# Designing a minibinder against a DUF2541 family protein

## The starting design

The target is a DUF2541 family protein from Rhodanobacteraceae, and the binder has 94 residues.

Target sequence: MKISYGALLGAAALMFAGSALAADNVGAYGTVAQVTVNGSSSDDIYAARGRLVIDEGQQFYRTYQWAGTACNGKNLSEAEVANLMMALKDRRELTVTPLWKAGAGSTRCLVAYRITAIEVAQ

Starting binder: MIRRFKVTITNPKGKTKTATLDIDPDSGDSRITPDDDGSNLSDAEFYGRPELDIFEINQIIVSMLSEIDPTKGDQTLTFTDDGNTFTITAERIQ

The predicted pose of the binder on its target:
Amino acid sequence: MKISYGALLGAAALMFAGSALAADNVGAYGTVAQVTVNGSSSDDIYAARGRLVIDEGQQFYRTYQWAGTACNGKNLSEAEVANLMMALKDRRELTVTPLWKAGAGSTRCLVAYRITAIEVAQ
Amino acid sequence: MIRRFKVTITNPKGKTKTATLDIDPDSGDSRITPDDDGSNLSDAEFYGRPELDIFEINQIIVSMLSEIDPTKGDQTLTFTDDGNTFTITAERIQ
């Protein structure tokens, strides 16, 4: 059985038949601490094409991956990776909320994200 | 499952800071818990950077942590930041 997103247009068509619960998992927001992009010859220990590390606060770092064996079929475009690199560069001004699906083992496969401005506090 | 390391970072002047690193080798999730050792060195003094903010400190920490292979045992690594070379010693304790 295939998991369906609760996307507005698709969810509206499906709601009369039942719940459209199959949305992406929402990770805690934080600042981008690291973006890793692996070339095809990389011996990366996580065997992913890329990784996003989110600092969720109090030195807890949560990792999201894309492609590779753990996230097969769940890749990001070059533009999507570039926007994560921009969020890393501007990490003092931006947070990222990762959206993910389960991969192999305990891997979180990044399938979407929101970039949000940080409000300045006194 | 979760791997635990005692991490010691030694700066170019031979001063050290220690912490406990917990890593999930499958997901890559990690938490670093600094030891309460009463060190007198500020982060700016330890890293040799006069204007460190929390984002720069986090960047240094994550960069150093990414050098540790959570599937291995005891490791000694080097990390260079702003022309300064630091030694990272990770002792596997779980």

All structures and changes in binding described here are computed predictions, not measurements.

The binder's third strand pairs with a target strand, with Ser30 and Ile32 forming backbone hydrogen bonds to target Tyr61 and Gln59. Binder Asp29 forms salt bridges with target Arg62 and Arg108, while Asp24 and Ser27 reach target Ser106. The binder's first helix lies across target Ala33, Gln34 and Tyr61. Near its start, Asp53 and Glu56 pair with target Arg92, and Phe55 rests against target Thr31, Arg91 and Arg92.

Mutations always refer to the binder. Each variant is compared with the parent sequence, the best design up to that point.

## The strands and the contacts with target Arg92

If you make R31T, Q59W and I61N together, predicted binding stays put, and the parent sequence is retained. Binder Arg31 lies against target Phe60, which the shorter threonine only grazes. Trp59 gives up a hydrogen bond to target Arg91, and Asn61 loses the contact with target Tyr61. Binder Glu56 gains a salt bridge to target Arg91, which may offset these losses.

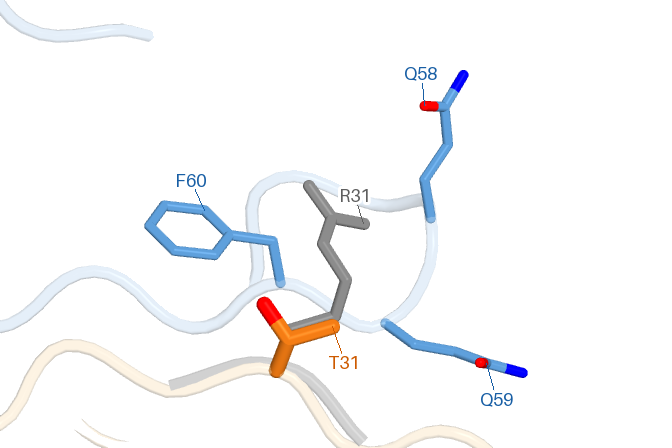
R31T beside target Gln58, Gln59 and Phe60, with the old side chain gray, the new one orange and target residues blue. Each close-up shows one of several predicted models, with close polar atoms joined by dashes; the text counts only contacts that most of the models share.

Predicted binding by the I23D variant trails that of the parent sequence. Ile23 only brushes target Tyr46, and aspartate makes no lasting contact. Farther away, binder Ser66 loses target Gln34, and Asp69 and Pro70 lose target Ile45. A charge in place of this hydrophobic strand residue may disturb how the binder itself packs.

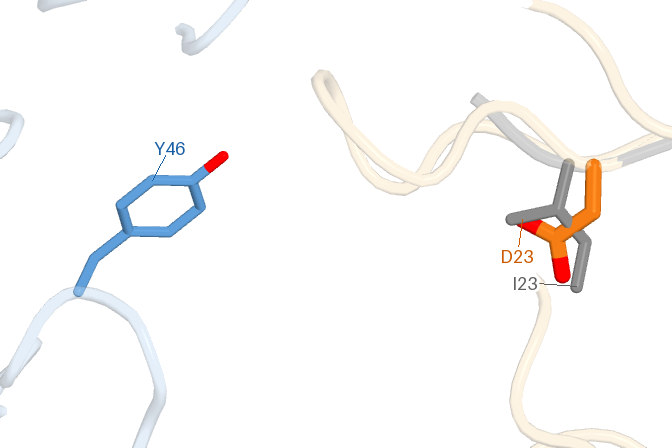
I23D near target Tyr46.

It seems from the model that the D29E, D53E and E56L variant binds far less strongly than the parent sequence. It cannot be placed reliably on the target, so its contacts are unknown. All three original residues form salt bridges to target arginines. Lengthening two and removing the third's charge could disrupt both charged patches.

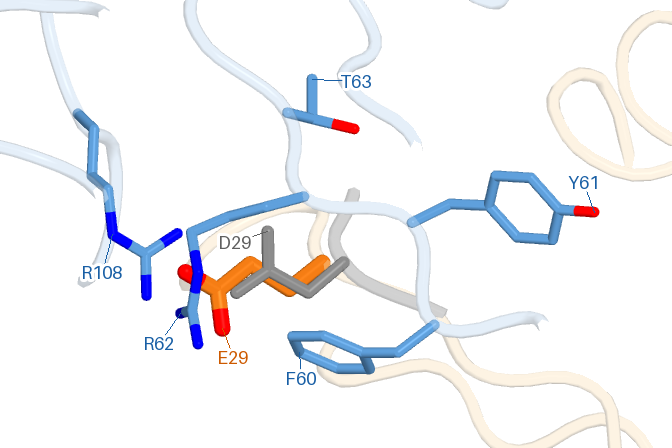
D29E, overlaid on the earlier design's pose, with target Phe60, Tyr61, Arg62, Thr63 and Arg108.

With D53E alone, predicted binding deteriorates. Glutamate keeps the salt bridge to target Arg92, but the helix loses hydrogen bonds from Asn58 to target Asp55 and from Gln59 to target Arg91. The extra methylene may nudge the helix out of position even though the charge is conserved.

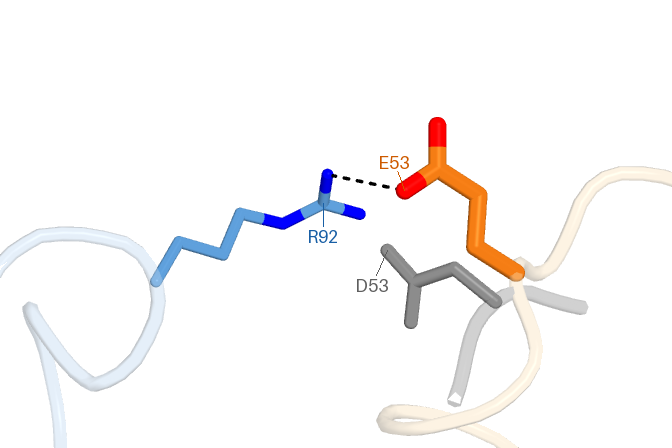
D53E beside target Arg92.

According to the prediction, the I23F, R31E and I61V variant binds far worse than the parent sequence. No dependable bound structure emerges. The mutations enlarge the residue near target Tyr46, reverse the charge beside target Phe60 and shorten a side chain touching target Tyr61. Their effects cannot be separated.

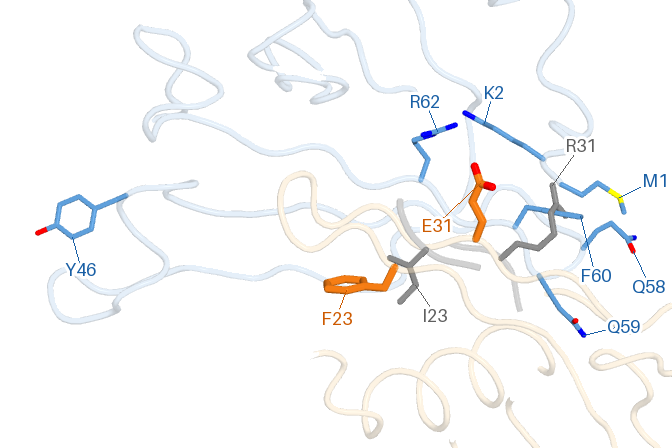
R31E and I23F, with target Met1, Lys2, Tyr46, Gln58, Gln59, Phe60 and Arg62.

For the S30L variant, modelled binding probably improves. Leucine keeps serine's backbone hydrogen bond with target Tyr61 and also packs against that residue. Covering an aromatic side chain with a hydrophobic one plausibly outweighs the contacts lost elsewhere, including the bridge from binder Asp29 to target Arg108. S30L enters the parent sequence.

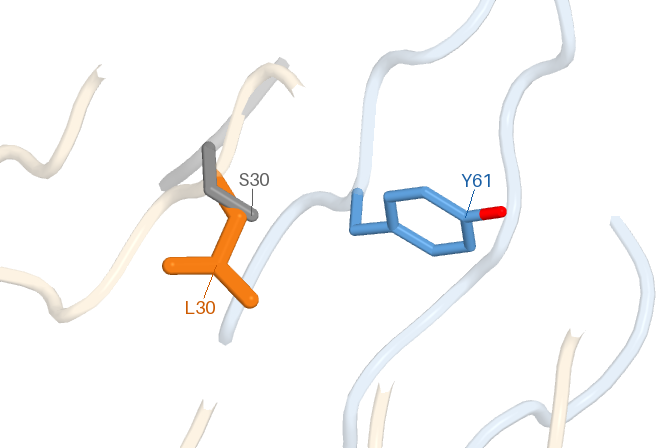
S30L beside target Tyr61.

## The loop facing target Ser106

If you make D24R, R31M and Q59M, predicted binding drops sharply. Arg24 loses aspartate's hydrogen bond to target Ser106. Met31 still lies on target Phe60 but lacks arginine's hydrogen bond to the backbone of target Gln58. Met59 merely packs against target Arg91, where glutamine formed a hydrogen bond. The added packing apparently does not make up for these polar contacts.

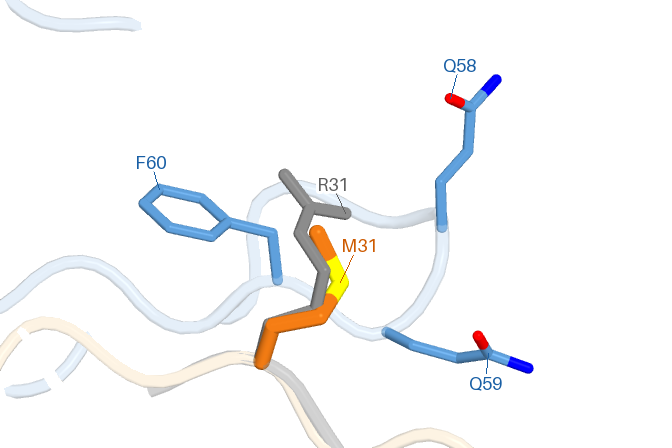
R31M with target Gln58, Gln59 and Phe60.

Computed binding by the P25M, D26R and P70M variant falls far behind that of the parent sequence. Met25 gains a backbone hydrogen bond to target Tyr46, while Met70 loses proline's packing there. Arg26 leans on target Ser106, giving up backbone hydrogen bonds to target Gln65 and Thr107, and binder Asp24 lets go of target Ser106. Removing two prolines may also loosen the loops.

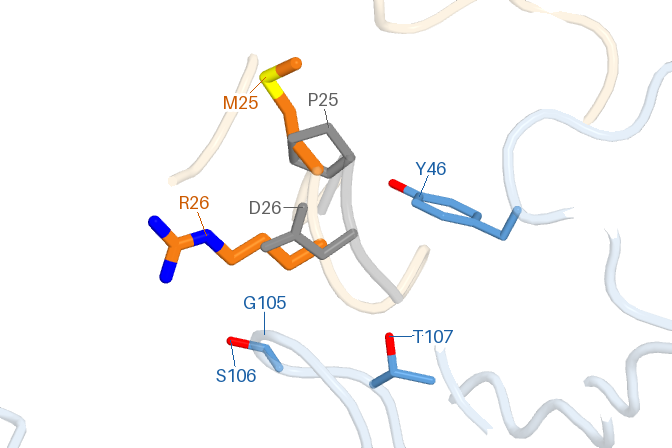
D26R and P25M, with target Tyr46, Gly105, Ser106 and Thr107.

The D24N, T33N and E56Y variant appears in the model to bind far more weakly than the parent sequence. Asn24 preserves the hydrogen bond to target Ser106, and position 33 only skims target Gln59 either way. Tyr56 loses the salt bridge to target Arg92. Removing two negative charges may matter on this arginine-rich surface, though neither change is isolated.

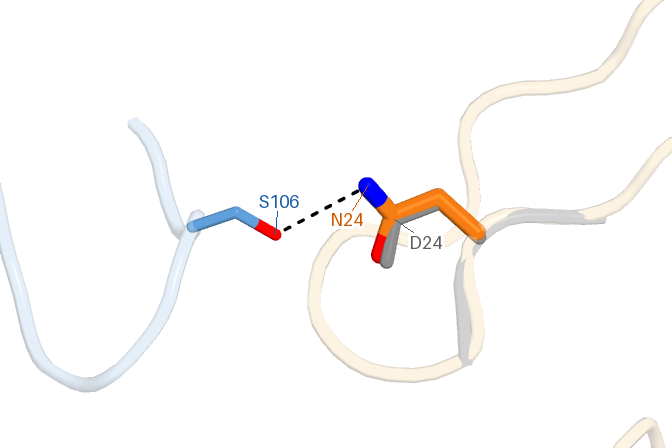
D24N beside target Ser106.

## The helix face and the paired strand

With T33S, F55R and S66T, predicted binding holds steady, so the parent sequence stands. Ser33 remains at the fringe. Arg55 keeps the contact with target Thr31 and exchanges packing on target Arg91 and Arg92 for hydrogen bonds to their backbones. Thr66 retains the hydrogen bond to target Gln34 and packs there as binder Val62 withdraws. These look like even trades.

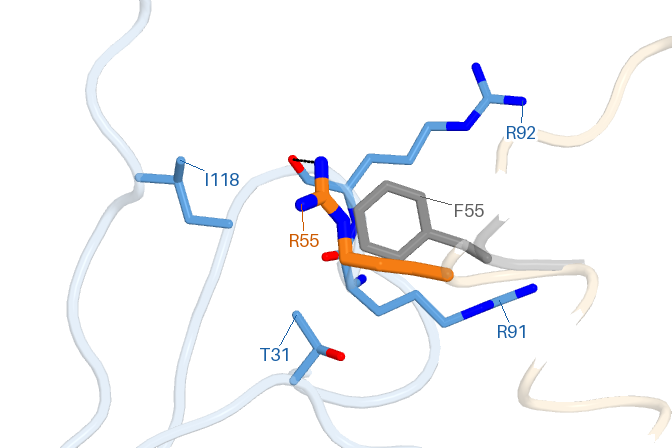
F55R with target Thr31, Arg91, Arg92 and Ile118.

According to the prediction, the G28L variant binds worse than the parent sequence. Leucine keeps the backbone hydrogen bond to target Thr63 and adds packing on target Arg51 and Thr63. Binder Ser27 shifts from target Gln65 to Ser106, Asp29 regains target Arg108, and Asp69 leaves target Ile45. These contacts do not readily explain the decline.

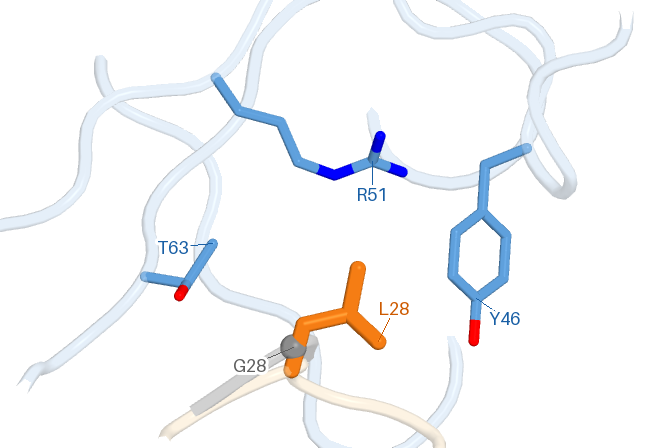
G28L with target Tyr46, Arg51 and Thr63.

For the D24Q, P25N and D53I variant, modelled binding probably deteriorates. Gln24 still hydrogen-bonds to target Ser106, and Asn25, like proline, hardly reaches target Tyr46. Ile53 cannot form the salt bridge to target Arg92, and binder Phe55 slips off target Thr31. The lost charge pair is a plausible contributor.

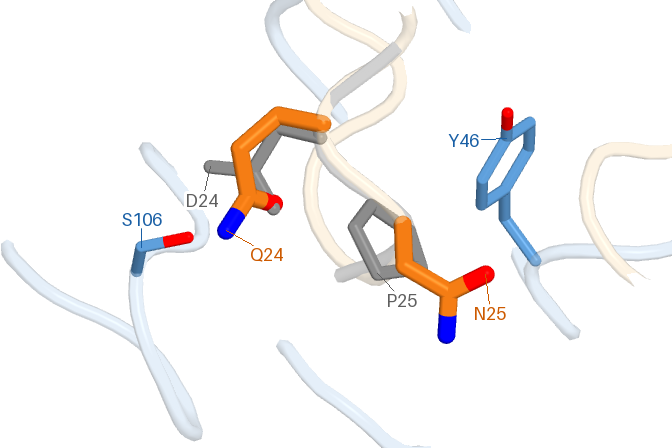
D24Q and P25N, with target Tyr46 and Ser106.

If you make F55Y, S63D and L65M, predicted binding goes up. Tyr55 keeps an aromatic ring against target Arg91 and Arg92 but leaves target Thr31. Asp63 accepts a hydrogen bond from target Gln34, which serine scarcely reaches. Position 65 has no persistent contact before or after. The new hydrogen bond may help, but credit belongs to the set, and all three join the parent sequence.

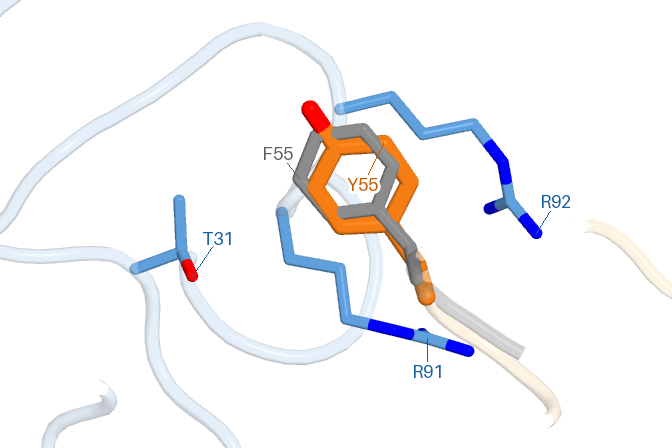
F55Y with target Thr31, Arg91 and Arg92.

Predicted binding by the R31T, Y55F and E56L variant lags far behind that of the parent sequence. The model finds no trustworthy placement. The mutations remove the arginine that touches target Gln58 and Phe60, the hydroxyl of the ring beside target Arg91, and a charge paired with target Arg92. Thr31 and Phe55 have both been tolerated before, so the combination or Leu56 may be responsible.

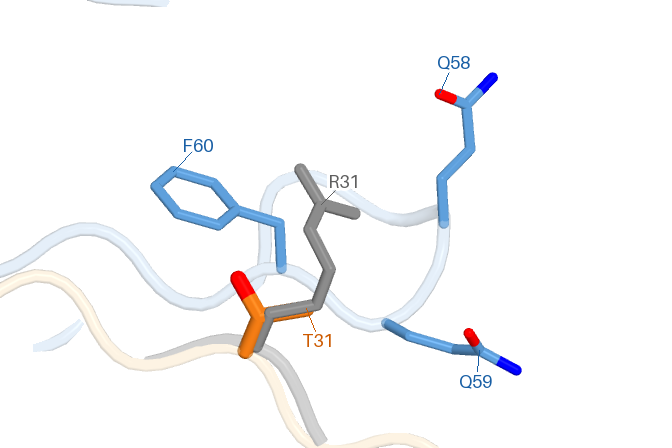
R31T, overlaid on the earlier design's pose, with target Gln58, Gln59 and Phe60.

It seems from the model that the R31Q, E56L and D69N variant binds about as strongly as the parent sequence, which is kept. Gln31 stays on target Phe60 and hydrogen-bonds to the backbones of target Gln58 and Gln59. Asn69 still rests on target Ile45. Leu56 forfeits the salt bridge to target Arg92, so that bridge is dispensable here, perhaps offset by the strand contacts and a new hydrogen bond from binder Asn58 to target Tyr61.

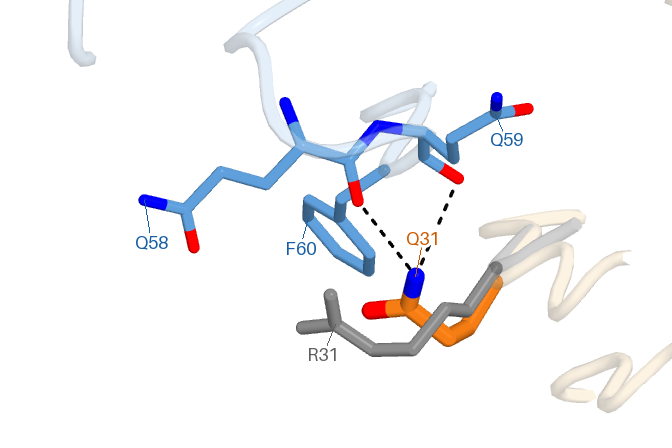
R31Q with target Gln58, Gln59 and Phe60.

With G28L, Q59S and I61L, predicted binding improves, and all three are carried forward. Leu28 again packs on target Arg51 and Thr63. Ser59 trades glutamine's hydrogen bond with target Arg91 for one with the backbone of target Ala33, while position 61 stays out of regular contact. G28L alone was unfavorable in an earlier parent sequence, so either its value depends on context or its companions outweigh its cost.

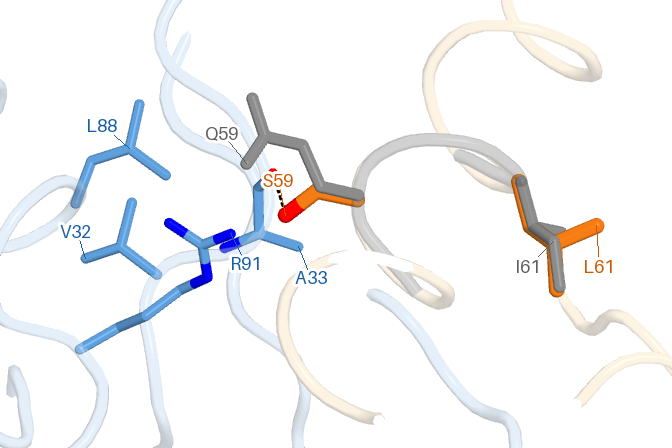
Q59S and I61L, with target Val32, Ala33, Leu88 and Arg91.

## The complete interface

This last variant is the best overall. It carries G28L, S30L, F55Y, Q59S, I61L, S63D and L65M, has a confidently modelled interface and is predicted to bind far better than the starting design.

Final binder: MIRRFKVTITNPKGKTKTATLDIDPDSLDLRITPDDDGSNLSDAEFYGRPELDIYEINSILVDMMSEIDPTKGDQTLTFTDDGNTFTITAERIQ

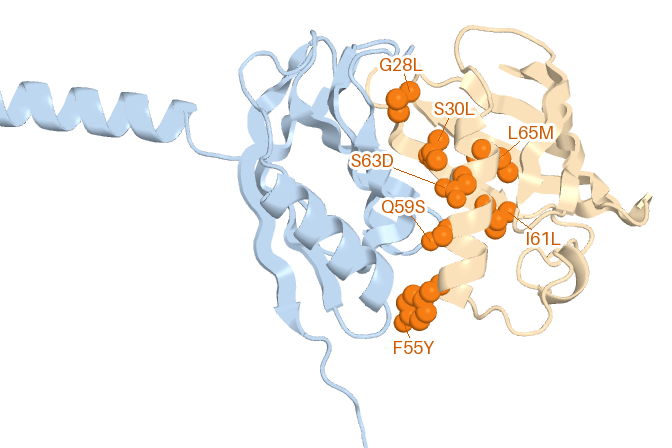
The final complex, with the target pale blue, the binder pale orange and side chains that differ from the start as orange spheres.

The predictions favor a binder strand paired with target Gln59 to Thr63, with a hydrophobic leucine at position 30 against target Tyr61, the only gain traced to a single mutation. In the favored design, Asp29 meets target Arg62 and Arg108, and Asp24 meets target Ser106. Arginine or glutamine at binder position 31 can both cover target Phe60 and hydrogen-bond to the nearby backbone.

Along the helix, the predictions favor Asp53 facing target Arg92, supported by Glu56, with a large side chain such as tyrosine at 55. Short polar residues at 59 and 63 reach target Ala33 and Gln34, and Val62 packs on target Gln34 and Tyr61, although these positions were never tested alone.

The predictions argue against aspartate at binder position 23, lengthening Asp53, and adding Leu28 by itself. Variants that replace Asp24, Pro25 or Asp29 also fare poorly, though always alongside other mutations.